# Tuning a nanobody against an RNase H domain

The target is an RNase H type-1 domain-containing protein from Phenylobacterium, or possibly just one domain of it.

Its sequence is: MSKTTRIWTQSSYHPAFKCGGWAYVRDDASGVSGQAGGDRYTTPVRMALTGLITALKEAPKGAVAIHTDNAEVVRVGAMLAKGLQPQGDEAPEDDLDLWAQLAAALPGRPATFARSGPDPKTPNAFAGAWADLARDKANAKGVFSSAIPKPNLAKVAGL

The binder is a nanobody, numbered sequentially along its chain rather than by an antibody scheme, and it starts as: DVQLVESGGGLVHPGGSLRLSCAASGRTSSINTMGWFRQAPGKDREFVAAILLSIDSTYYADSVQGRFTISRDNDKNSVYLQMNSLKPEDTAVYYCAATTRDRVSRRTSFWAYWGRGTQVTVSS

Computed backbone of the complex, before any changes:
């Protein structure tokens, strides 16, 4: 069994332009990596889900500890990690496509979810700043994603 | 703009099957998601099923999962709802809906285009 992969995701959203960004830092057996991306005509939840799904897609198999800034992702994600589905008024009404993708990314790995904000003692501050930059880039250029350069990742605090 | 026309409704006994069709016409090249909603008498219009046309991914309300199947033509202009194991509580007017967005929501306000509906009656 590999050691637990740790993922910190943050999202950013500009309500006036309806553009958003996401970024993650992932610490796993291969070291520290990260990506950022963004989109136009989006929502906060879509940005949070996209960042997390992207971080999980290339994560090594095995346990993950997930820190995200989105309360709905924590609540619903924790249920999905246990093989449960939210019911009735608790079920998401939007973004069913991305919720299905998250559910598909969780089987075969023990996963924990914690809500976390911009704490400078954790990688959240770094991911938040990159999410803000990605939001502004997506406003200008539309949907994109790209790796965070290694020199920038060397500055991540709180690993 | 975009016009949606449903067909295939009717009267059926419990346990029976029906297949609904929805034909889209007009400026359909921008449509990315199509779906079905239904409205029983005295109730709000509720989500039934959707398909993302770009990848053929399908999504269902819990109440119909395993009994209903949404599908589409290769040309993306028509979608179908195969309804099996029908129950009296499936009685409703069924509406085809479409949106230019490449995502799925069960909120009616998300969907830009609507058909006039077709009646499905499951008599006990």
């Amino acid at each position: 069994m590999s050691k637990t992969t740790r993922i910190w995701t943050q999202s950013s959203y500009h309500p006036a332009f309806k553009c958003g960004g996401w970024a993650y830092v992932r610490d796993d057996a291969s070291g520290v990596s990260g990506q950022a991306g963004g989109d136009r005509y989006t929502t906060p939840v879509r940005m949070a889900l996209t960042g997390l799904i992207t971080a999980l897609k290339e994560a090594p198999k095995g346990a993950v500890a997930i820190h995200t800034d989105n309360a709905e992702v924590v609540r619903v994600g924790a249920m999905l990690a246990k093989g449960l589905q939210p019911q009735g008024d608790e079920a998401p009404e939007d973004d069913l496509d991305l919720w299905a993708q998250l559910a598909a990314a969780l089987p075969g790995r023990p996963a924990t979810f914690a809500r976390s904000g911009p704490d400078p003692k954790t990688p959240n501050a770094f991911a938040g700043a990159w999410a803000d930059l990605a939001r502004d880039k997506a406003n200008a250029k539309g949907v994109f994603s790209s790796a965070i350069p290694k020199p920038n990742l060397a500055k991540v605090a709180g690993l | 703009d975009v016009q949606l026309v449903e067909s295939g409704g009717g009267l059926v006994h419990p346990g029976g099957s029906l297949r609904l069709s929805c034909a889209a016409s007009g400026r359909t090249s921008s449509i990315n998601t199509m779906g079905w909603f239904r409205q029983a008498p005295g109730k709000d219009r509720e989500f039934v099923a959707a398909i993302l046309l770009s990848i053929d991914s399908t999504y269902y309300a819990d109440s119909v999962q395993g009994r209903f199947t949404i599908s589409r033509d290769n040309d993306k202009n028509s979608v179908y709802l195969q309804m099996n194991s029908l129950k009296p509580e499936d009685t409703a007017v069924y509406y085809c809906a479409a949106t230019t967005r490449d995502r799925v929501s069960r909120r009616t306000s998300f969907w830009a285009y609507w058909g006039r509906g077709t009646q499905v009656t499951v008599s006990s």

The site is an acidic stretch of the target, where a loop carrying Glu93, Asp94 and Asp95 runs into a helix carrying Leu96, Asp97, Ala100 and Gln101. Arg46 lies nearby on a helix, and Asp39 on a strand.

In the starting nanobody, CDR3 residues Val104 to Arg107 lie along this stretch, while Arg103 reaches the target's Tyr41 and Arg46. The binder's Phe47 in the framework and Tyr59 in CDR2 both rest against Leu96.

Every structure and binding outcome here is computed, and none is measured. Each variant is built on the running best and compared with it.

## 1. What does T108S do?

T108S is predicted to improve binding. The change removes a methyl group from CDR3, but neither threonine nor serine holds a steady contact with the target, so the contacts do not explain the gain. Ser108 is carried forward into the running best.

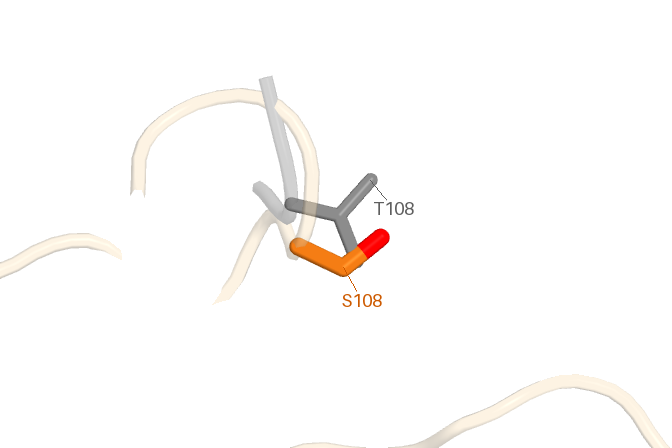
T108S, with no target residue near enough to draw; close-ups show the old side chain in gray, the new one in orange and target residues in blue. Each close-up shows one of several predicted models, with close polar atoms joined by dashes; the text counts only contacts that most of the models share.

## 2. How does V104L/S105R fare?

With V104L/S105R, the modelled interaction gets much weaker, and no reliable pose emerges. In the running best, the binder's Val104 makes backbone hydrogen bonds with the target's Asp95, Leu96 and Asp97, while Ser105 bonds to Asp94 and the backbone of Glu93. Both replacements are larger and may crowd this close fit, though arginine's charge would seem to suit the site.

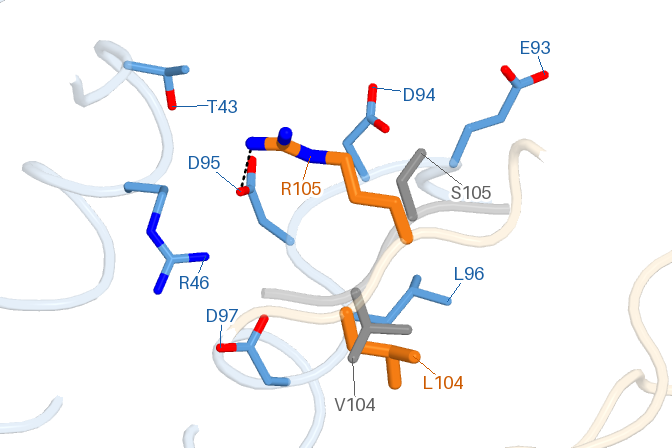
V104L/S105R beside target residues including Glu93 to Asp97.

## 3. What comes of R103S/V104I/R107S?

R103S/V104I/R107S scores far below the running best. The binder's Ser103 finds hydrogen bonds to the target's Arg46 and Asp95, and Ile104 keeps the backbone bonds. However, Ser107 only grazes Glu93, where arginine had formed a salt bridge with Asp94. The binder's Phe47 also loses Leu96, and Leu52 replaces Tyr59 against Asp97. The missing salt bridge is a plausible cost, but it is not isolated here.

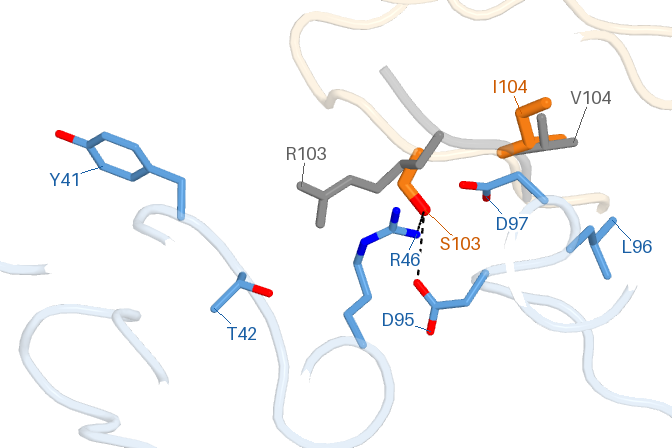
The V104I and R103S changes, near target Tyr41, Arg46 and Asp95 to Asp97.

## 4. What about V104I alone?

Predicted binding is weaker with V104I. Isoleucine branches near the backbone as valine does, and it preserves the hydrogen bonds and the packing against the target's Leu96. It even adds packing against Asp97, so the contacts offer no clear reason for the decline. Valine stays for now.

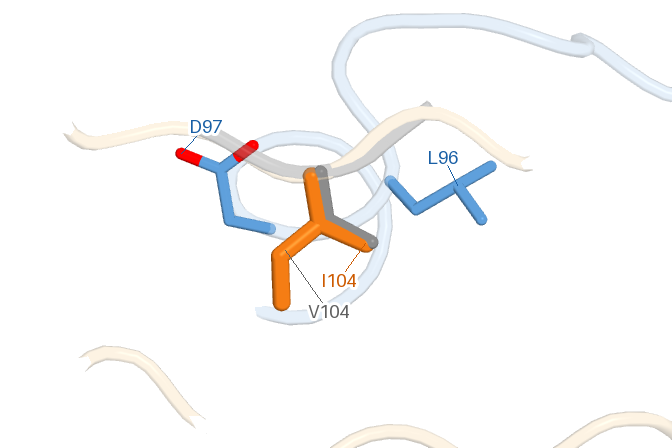
V104I next to the target's Leu96 and Asp97.

## 5. Where does R103H/V104K/S105L lead?

R103H/V104K/S105L is expected to be a far weaker binder, and it cannot be placed with confidence. Lysine puts a charge where the binder's valine met the target's hydrophobic Leu96, and leucine lacks the hydroxyl that Ser105 offered the acidic loop. Histidine also replaces the arginine that reached Tyr41. Any of these could contribute.

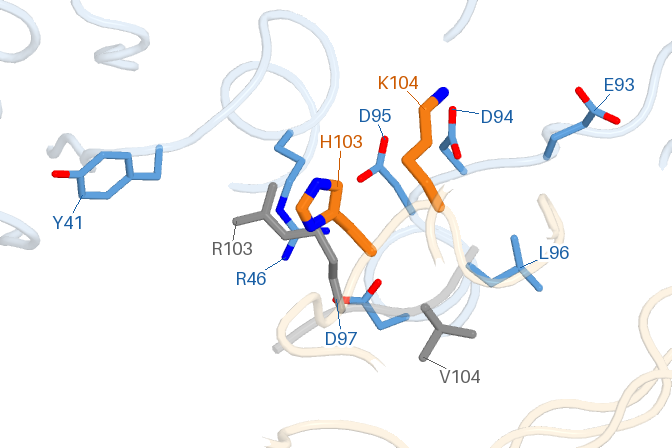
V104K and R103H in superimposed designs, with target Tyr41, Arg46 and Glu93 to Asp97.

## 6. What happens with V104I/R107E?

V104I/R107E is predicted to impair binding severely, leaving no dependable pose. The binder's Arg107 had paired with the target's Asp94 and lain against Glu93, so glutamate would face two like charges. Because V104I alone keeps its pose and costs less, the charge reversal probably accounts for the further drop.

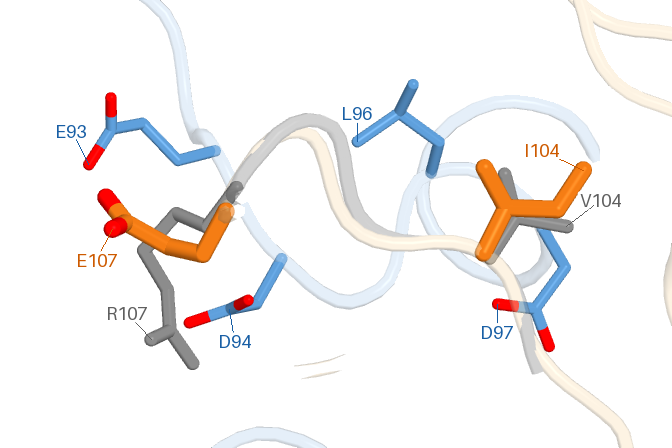
V104I/R107E in superimposed designs, near target Glu93, Asp94, Leu96 and Asp97.

## 7. How does V104A/S105H compare?

V104A/S105H scores well below the running best, with no convincing placement on the target. Alanine offers less hydrophobic surface to the target's Leu96, while histidine puts a ring where a small serine sat against Asp94. Lost packing and added bulk are both possible causes.

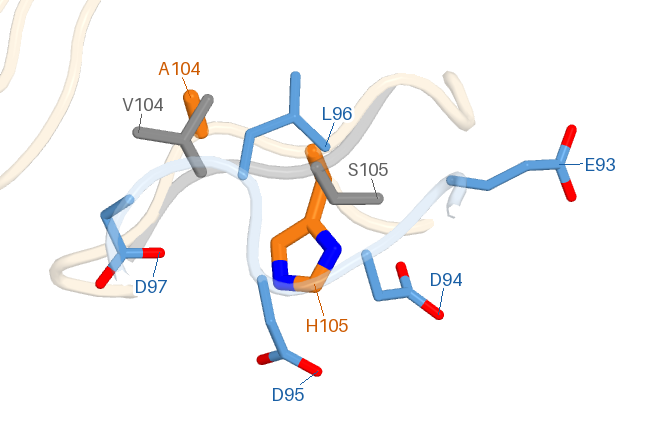
V104A/S105H in superimposed designs, alongside target Glu93 to Asp97.

## 8. And S105N by itself?

The modelled interaction becomes far weaker with S105N, and the pose is no longer certain. Asparagine is polar and can donate hydrogen bonds, so polarity alone seems insufficient here. Serine's short reach probably lets it bond to both the target's Asp94 and the Glu93 backbone. That would also fit the results with arginine, leucine and histidine.

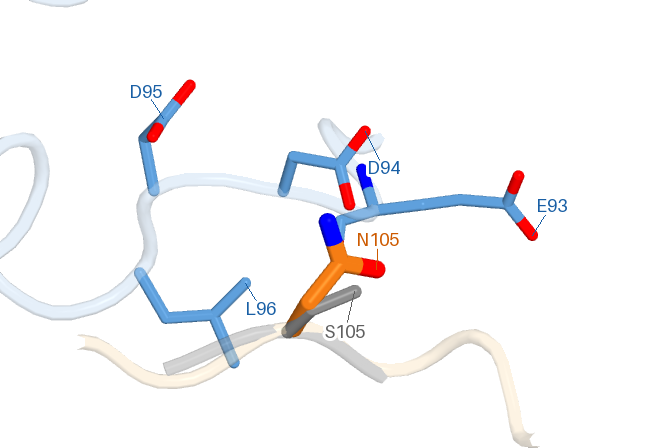
S105N in superimposed designs, with target Glu93 to Leu96.

## 9. What is the effect of R103S/V104N/S105N?

For R103S/V104N/S105N, predicted binding is much weaker and no trustworthy pose appears. The variant includes S105N, which has that effect alone, so it says little about the other changes. Asparagine at binder position 104 would also set a polar group against the target's Leu96.

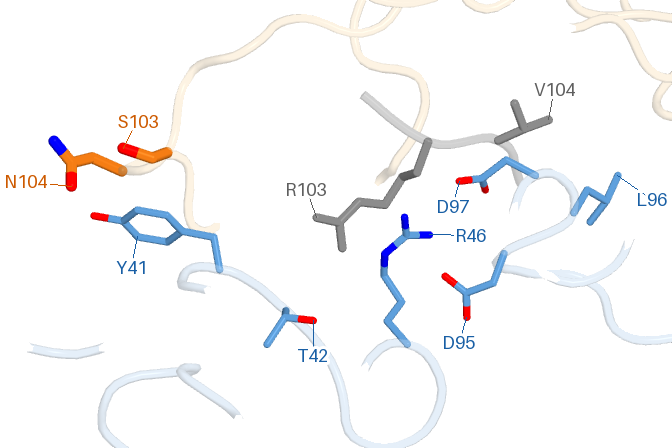
R103S and V104N in superimposed designs, near target Tyr41, Arg46 and Asp95 to Asp97.

## 10. What does D102L do?

D102L is predicted to impair binding greatly. Both aspartate and leucine at this CDR3 position only brush the target's Arg46 and Asp97, so direct contacts do not explain the loss. Aspartate might help shape the binder's loop, or its charge might complement Arg46 from a distance.

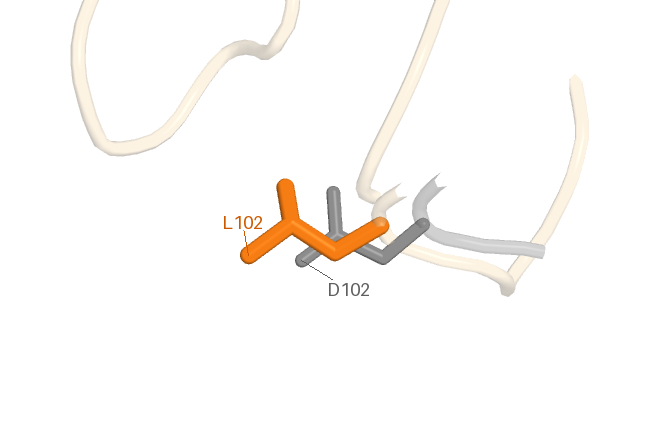
D102L, with no target residue close enough to be drawn.

## 11. How does Y59D/R103K/V104P turn out?

Y59D/R103K/V104P is expected to bind far more weakly, and its position on the target is unresolved. The binder's Tyr59 had packed against the target's Leu96 and Asp97, and aspartate replaces that ring with a charge Asp97 could repel. Proline has no backbone NH, which may disrupt the hydrogen bonding at position 104. The milder lysine change cannot be judged separately.

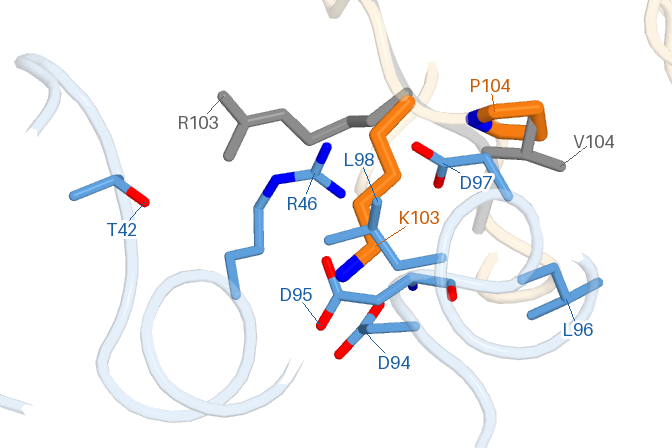
R103K and V104P in superimposed designs, with target residues including Arg46 and Asp94 to Leu98.

## 12. What follows from D102V/V104N/R107F?

Predicted binding falls sharply with D102V/V104N/R107F, which yields no reliable pose. Phenylalanine cannot replace the salt bridge from the binder's Arg107 to the target's Asp94, and asparagine is an unlikely partner for Leu96. The binder also gives up Asp102 for a hydrophobic residue again. The three effects cannot be separated.

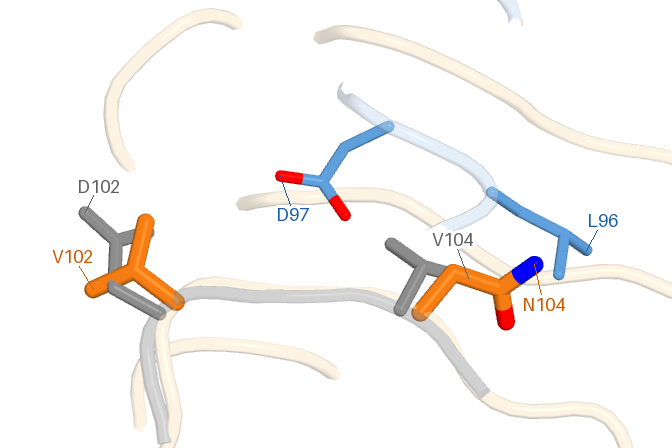
V104N and D102V in superimposed designs, with target Leu96 and Asp97.

## 13. Where does R101K/V104I/R107S land?

R101K/V104I/R107S scores far below the running best. Binder position 101 has no steady target contact with either side chain, and Ile104 holds its backbone bonds. Much of variant 3 recurs: Ser107 loses the salt bridge to the target's Asp94, Phe47 leaves Leu96, and Leu52 takes Tyr59's place against Asp97. The binder's Arg103 also loses its bond to Tyr41. The repeated pattern suggests that Arg107 helps seat the nanobody.

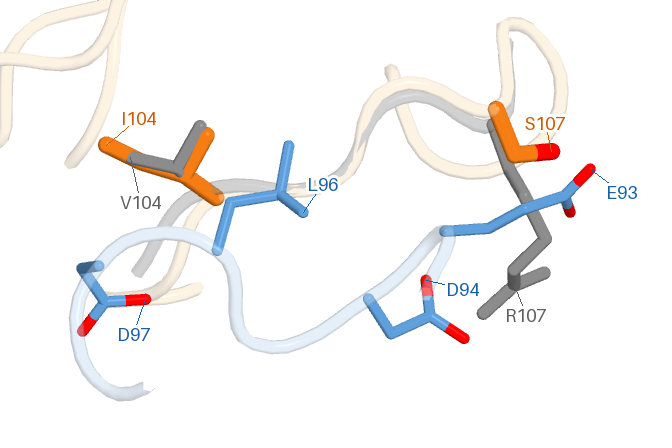
The V104I and R107S changes, with target Glu93, Asp94, Leu96 and Asp97.

## 14. What about Y59R/V104H/R106H?

Y59R/V104H/R106H makes the modelled interaction much weaker, and the nanobody adopts a different pose. Its Arg59 now meets the target's Ala16 and Phe17, close to the like charge of Lys18. His104 rests on Pro120, and His106 has no steady contact. All three original residues touched Leu96, so changing them together probably undermines the hold on that patch.

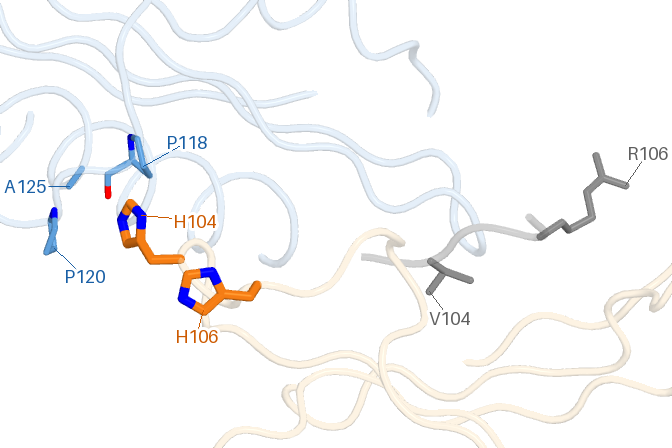
V104H and R106H in superimposed designs, with target Pro118, Pro120 and Ala125.

## 15. What happens with S29F/V104I/R107S?

S29F/V104I/R107S is expected to be a much weaker binder, with no credible pose. The binder's Ser29, in CDR1, had no steady target contact, so the role of phenylalanine is unclear. The other two changes repeat the pair from variants 3 and 13, again removing the charge that paired with the target's Asp94.

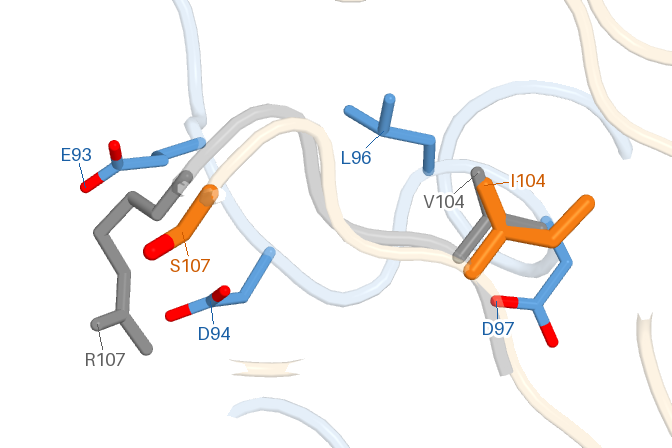
V104I and R107S near the target's Glu93, Asp94, Leu96 and Asp97.

## 16. How does S57F/R106N fare?

Predicted binding is stronger with S57F/R106N. In CDR2, Ser57 had no steady contact, whereas Phe57 packs against the target's Asp97 and Gln101. In CDR3, Asn106 gives up arginine's hydrogen bonds to the backbone of Ala91 and Pro92, but keeps the backbone bond with Glu93 and the packing on Glu93 and Leu96.

The binder's Leu52 and Val104 also gain packing on Asp97, while Tyr59 loses it and Phe47 leaves Leu96. The new ring lying on the helix is a plausible source of the gain, though neither change is tested alone. Both join the running best.

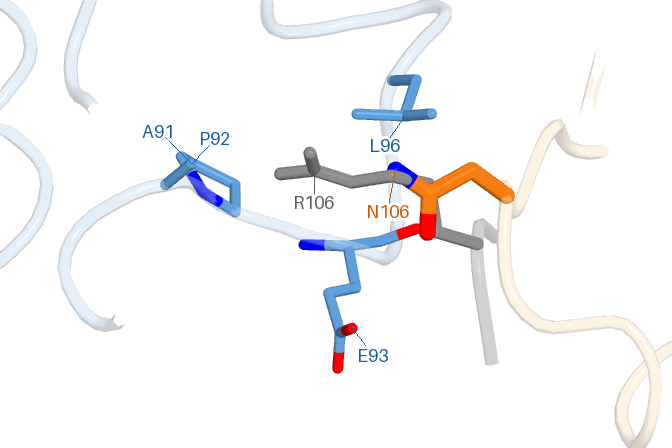
The R106N change beside target Ala91, Pro92, Glu93 and Leu96.

## 17. What comes of D102L/S105F?

D102L/S105F is predicted to impair binding heavily, and the nanobody shifts to another pose. Its Leu102 packs on the target's Pro120, while Phe105 has no steady contact in place of serine's bonds to Glu93 and Asp94. This agrees with the single changes in variants 8 and 10, so both positions may contribute.

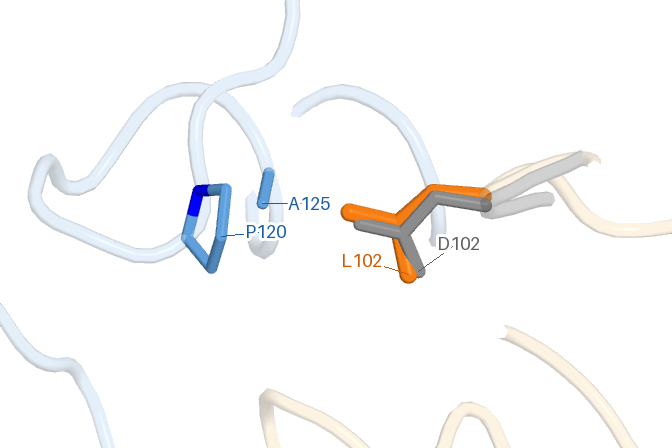
The D102L change in superimposed designs, with target Pro120 and Ala125.

## 18. What does N32S/R103G/V104I do?

With N32S/R103G/V104I, the modelled interaction gets stronger. The binder's Arg103 had bonded to the backbone of the target's Tyr41, but it also sat against the like charge of Arg46. Gly103 makes little contact, and the neighbouring Asp102 now forms a salt bridge with Arg46, despite lying near the target's Asp39. Removing the arginine may make room for this pairing, although serine at 103 does not produce it in variant 3.

Ile104 keeps valine's contacts, and CDR1 position 32 has no steady contact before or after. V104I alone weakened predicted binding in an earlier background, so its contribution is uncertain. All three changes are kept.

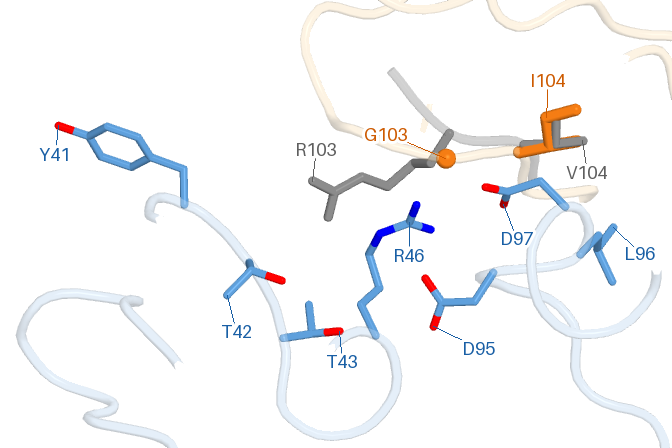
V104I and R103G, with target residues including Tyr41, Arg46 and Asp95 to Asp97.

## What this target wants from a binder

The best design overall is variant 18, carrying N32S/S57F/R103G/V104I/R106N/T108S. It has a confidently modelled interface and is predicted to bind far more strongly than the starting nanobody.

Its sequence is: DVQLVESGGGLVHPGGSLRLSCAASGRTSSISTMGWFRQAPGKDREFVAAILLSIDFTYYADSVQGRFTISRDNDKNSVYLQMNSLKPEDTAVYYCAATTRDGISNRSSFWAYWGRGTQVTVSS

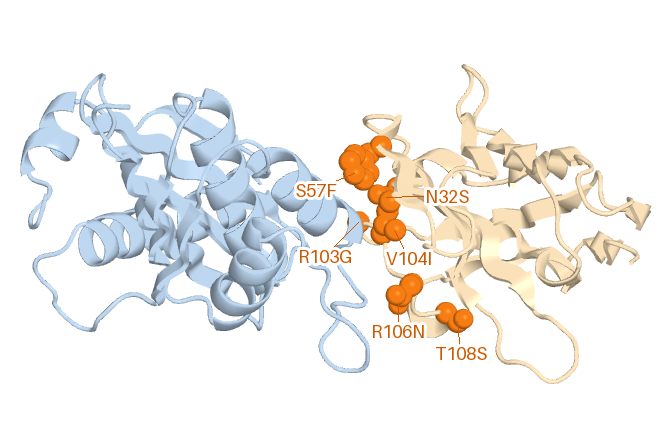
The final complex, with the target in pale blue, the binder in pale orange and side chains that differ from the start as orange spheres.

The predictions favor a CDR3 that follows the target's Glu93 to Asp97 closely through backbone hydrogen bonds. Binder position 104 suits a branched hydrophobic residue, valine or isoleucine, against Leu96. Position 105 is best left as a small serine, and 107 as an arginine paired with Asp94. Position 106 can be asparagine, which retains the backbone bond to Glu93.

Around that core, the models favor Asp102 facing the target's Arg46, with glycine beside it at 103, and the binder's Leu52, Phe57 and Tyr59 covering the helix from Leu96 to Gln101. The support for Gly103 and Phe57 comes only from combined changes.

The predictions argue against larger side chains at binder position 105, hydrophobic ones at 102 and losing the positive charge at 107. They also disfavor polar residues or proline at 104 and charged residues at 59, though these appear only alongside other changes.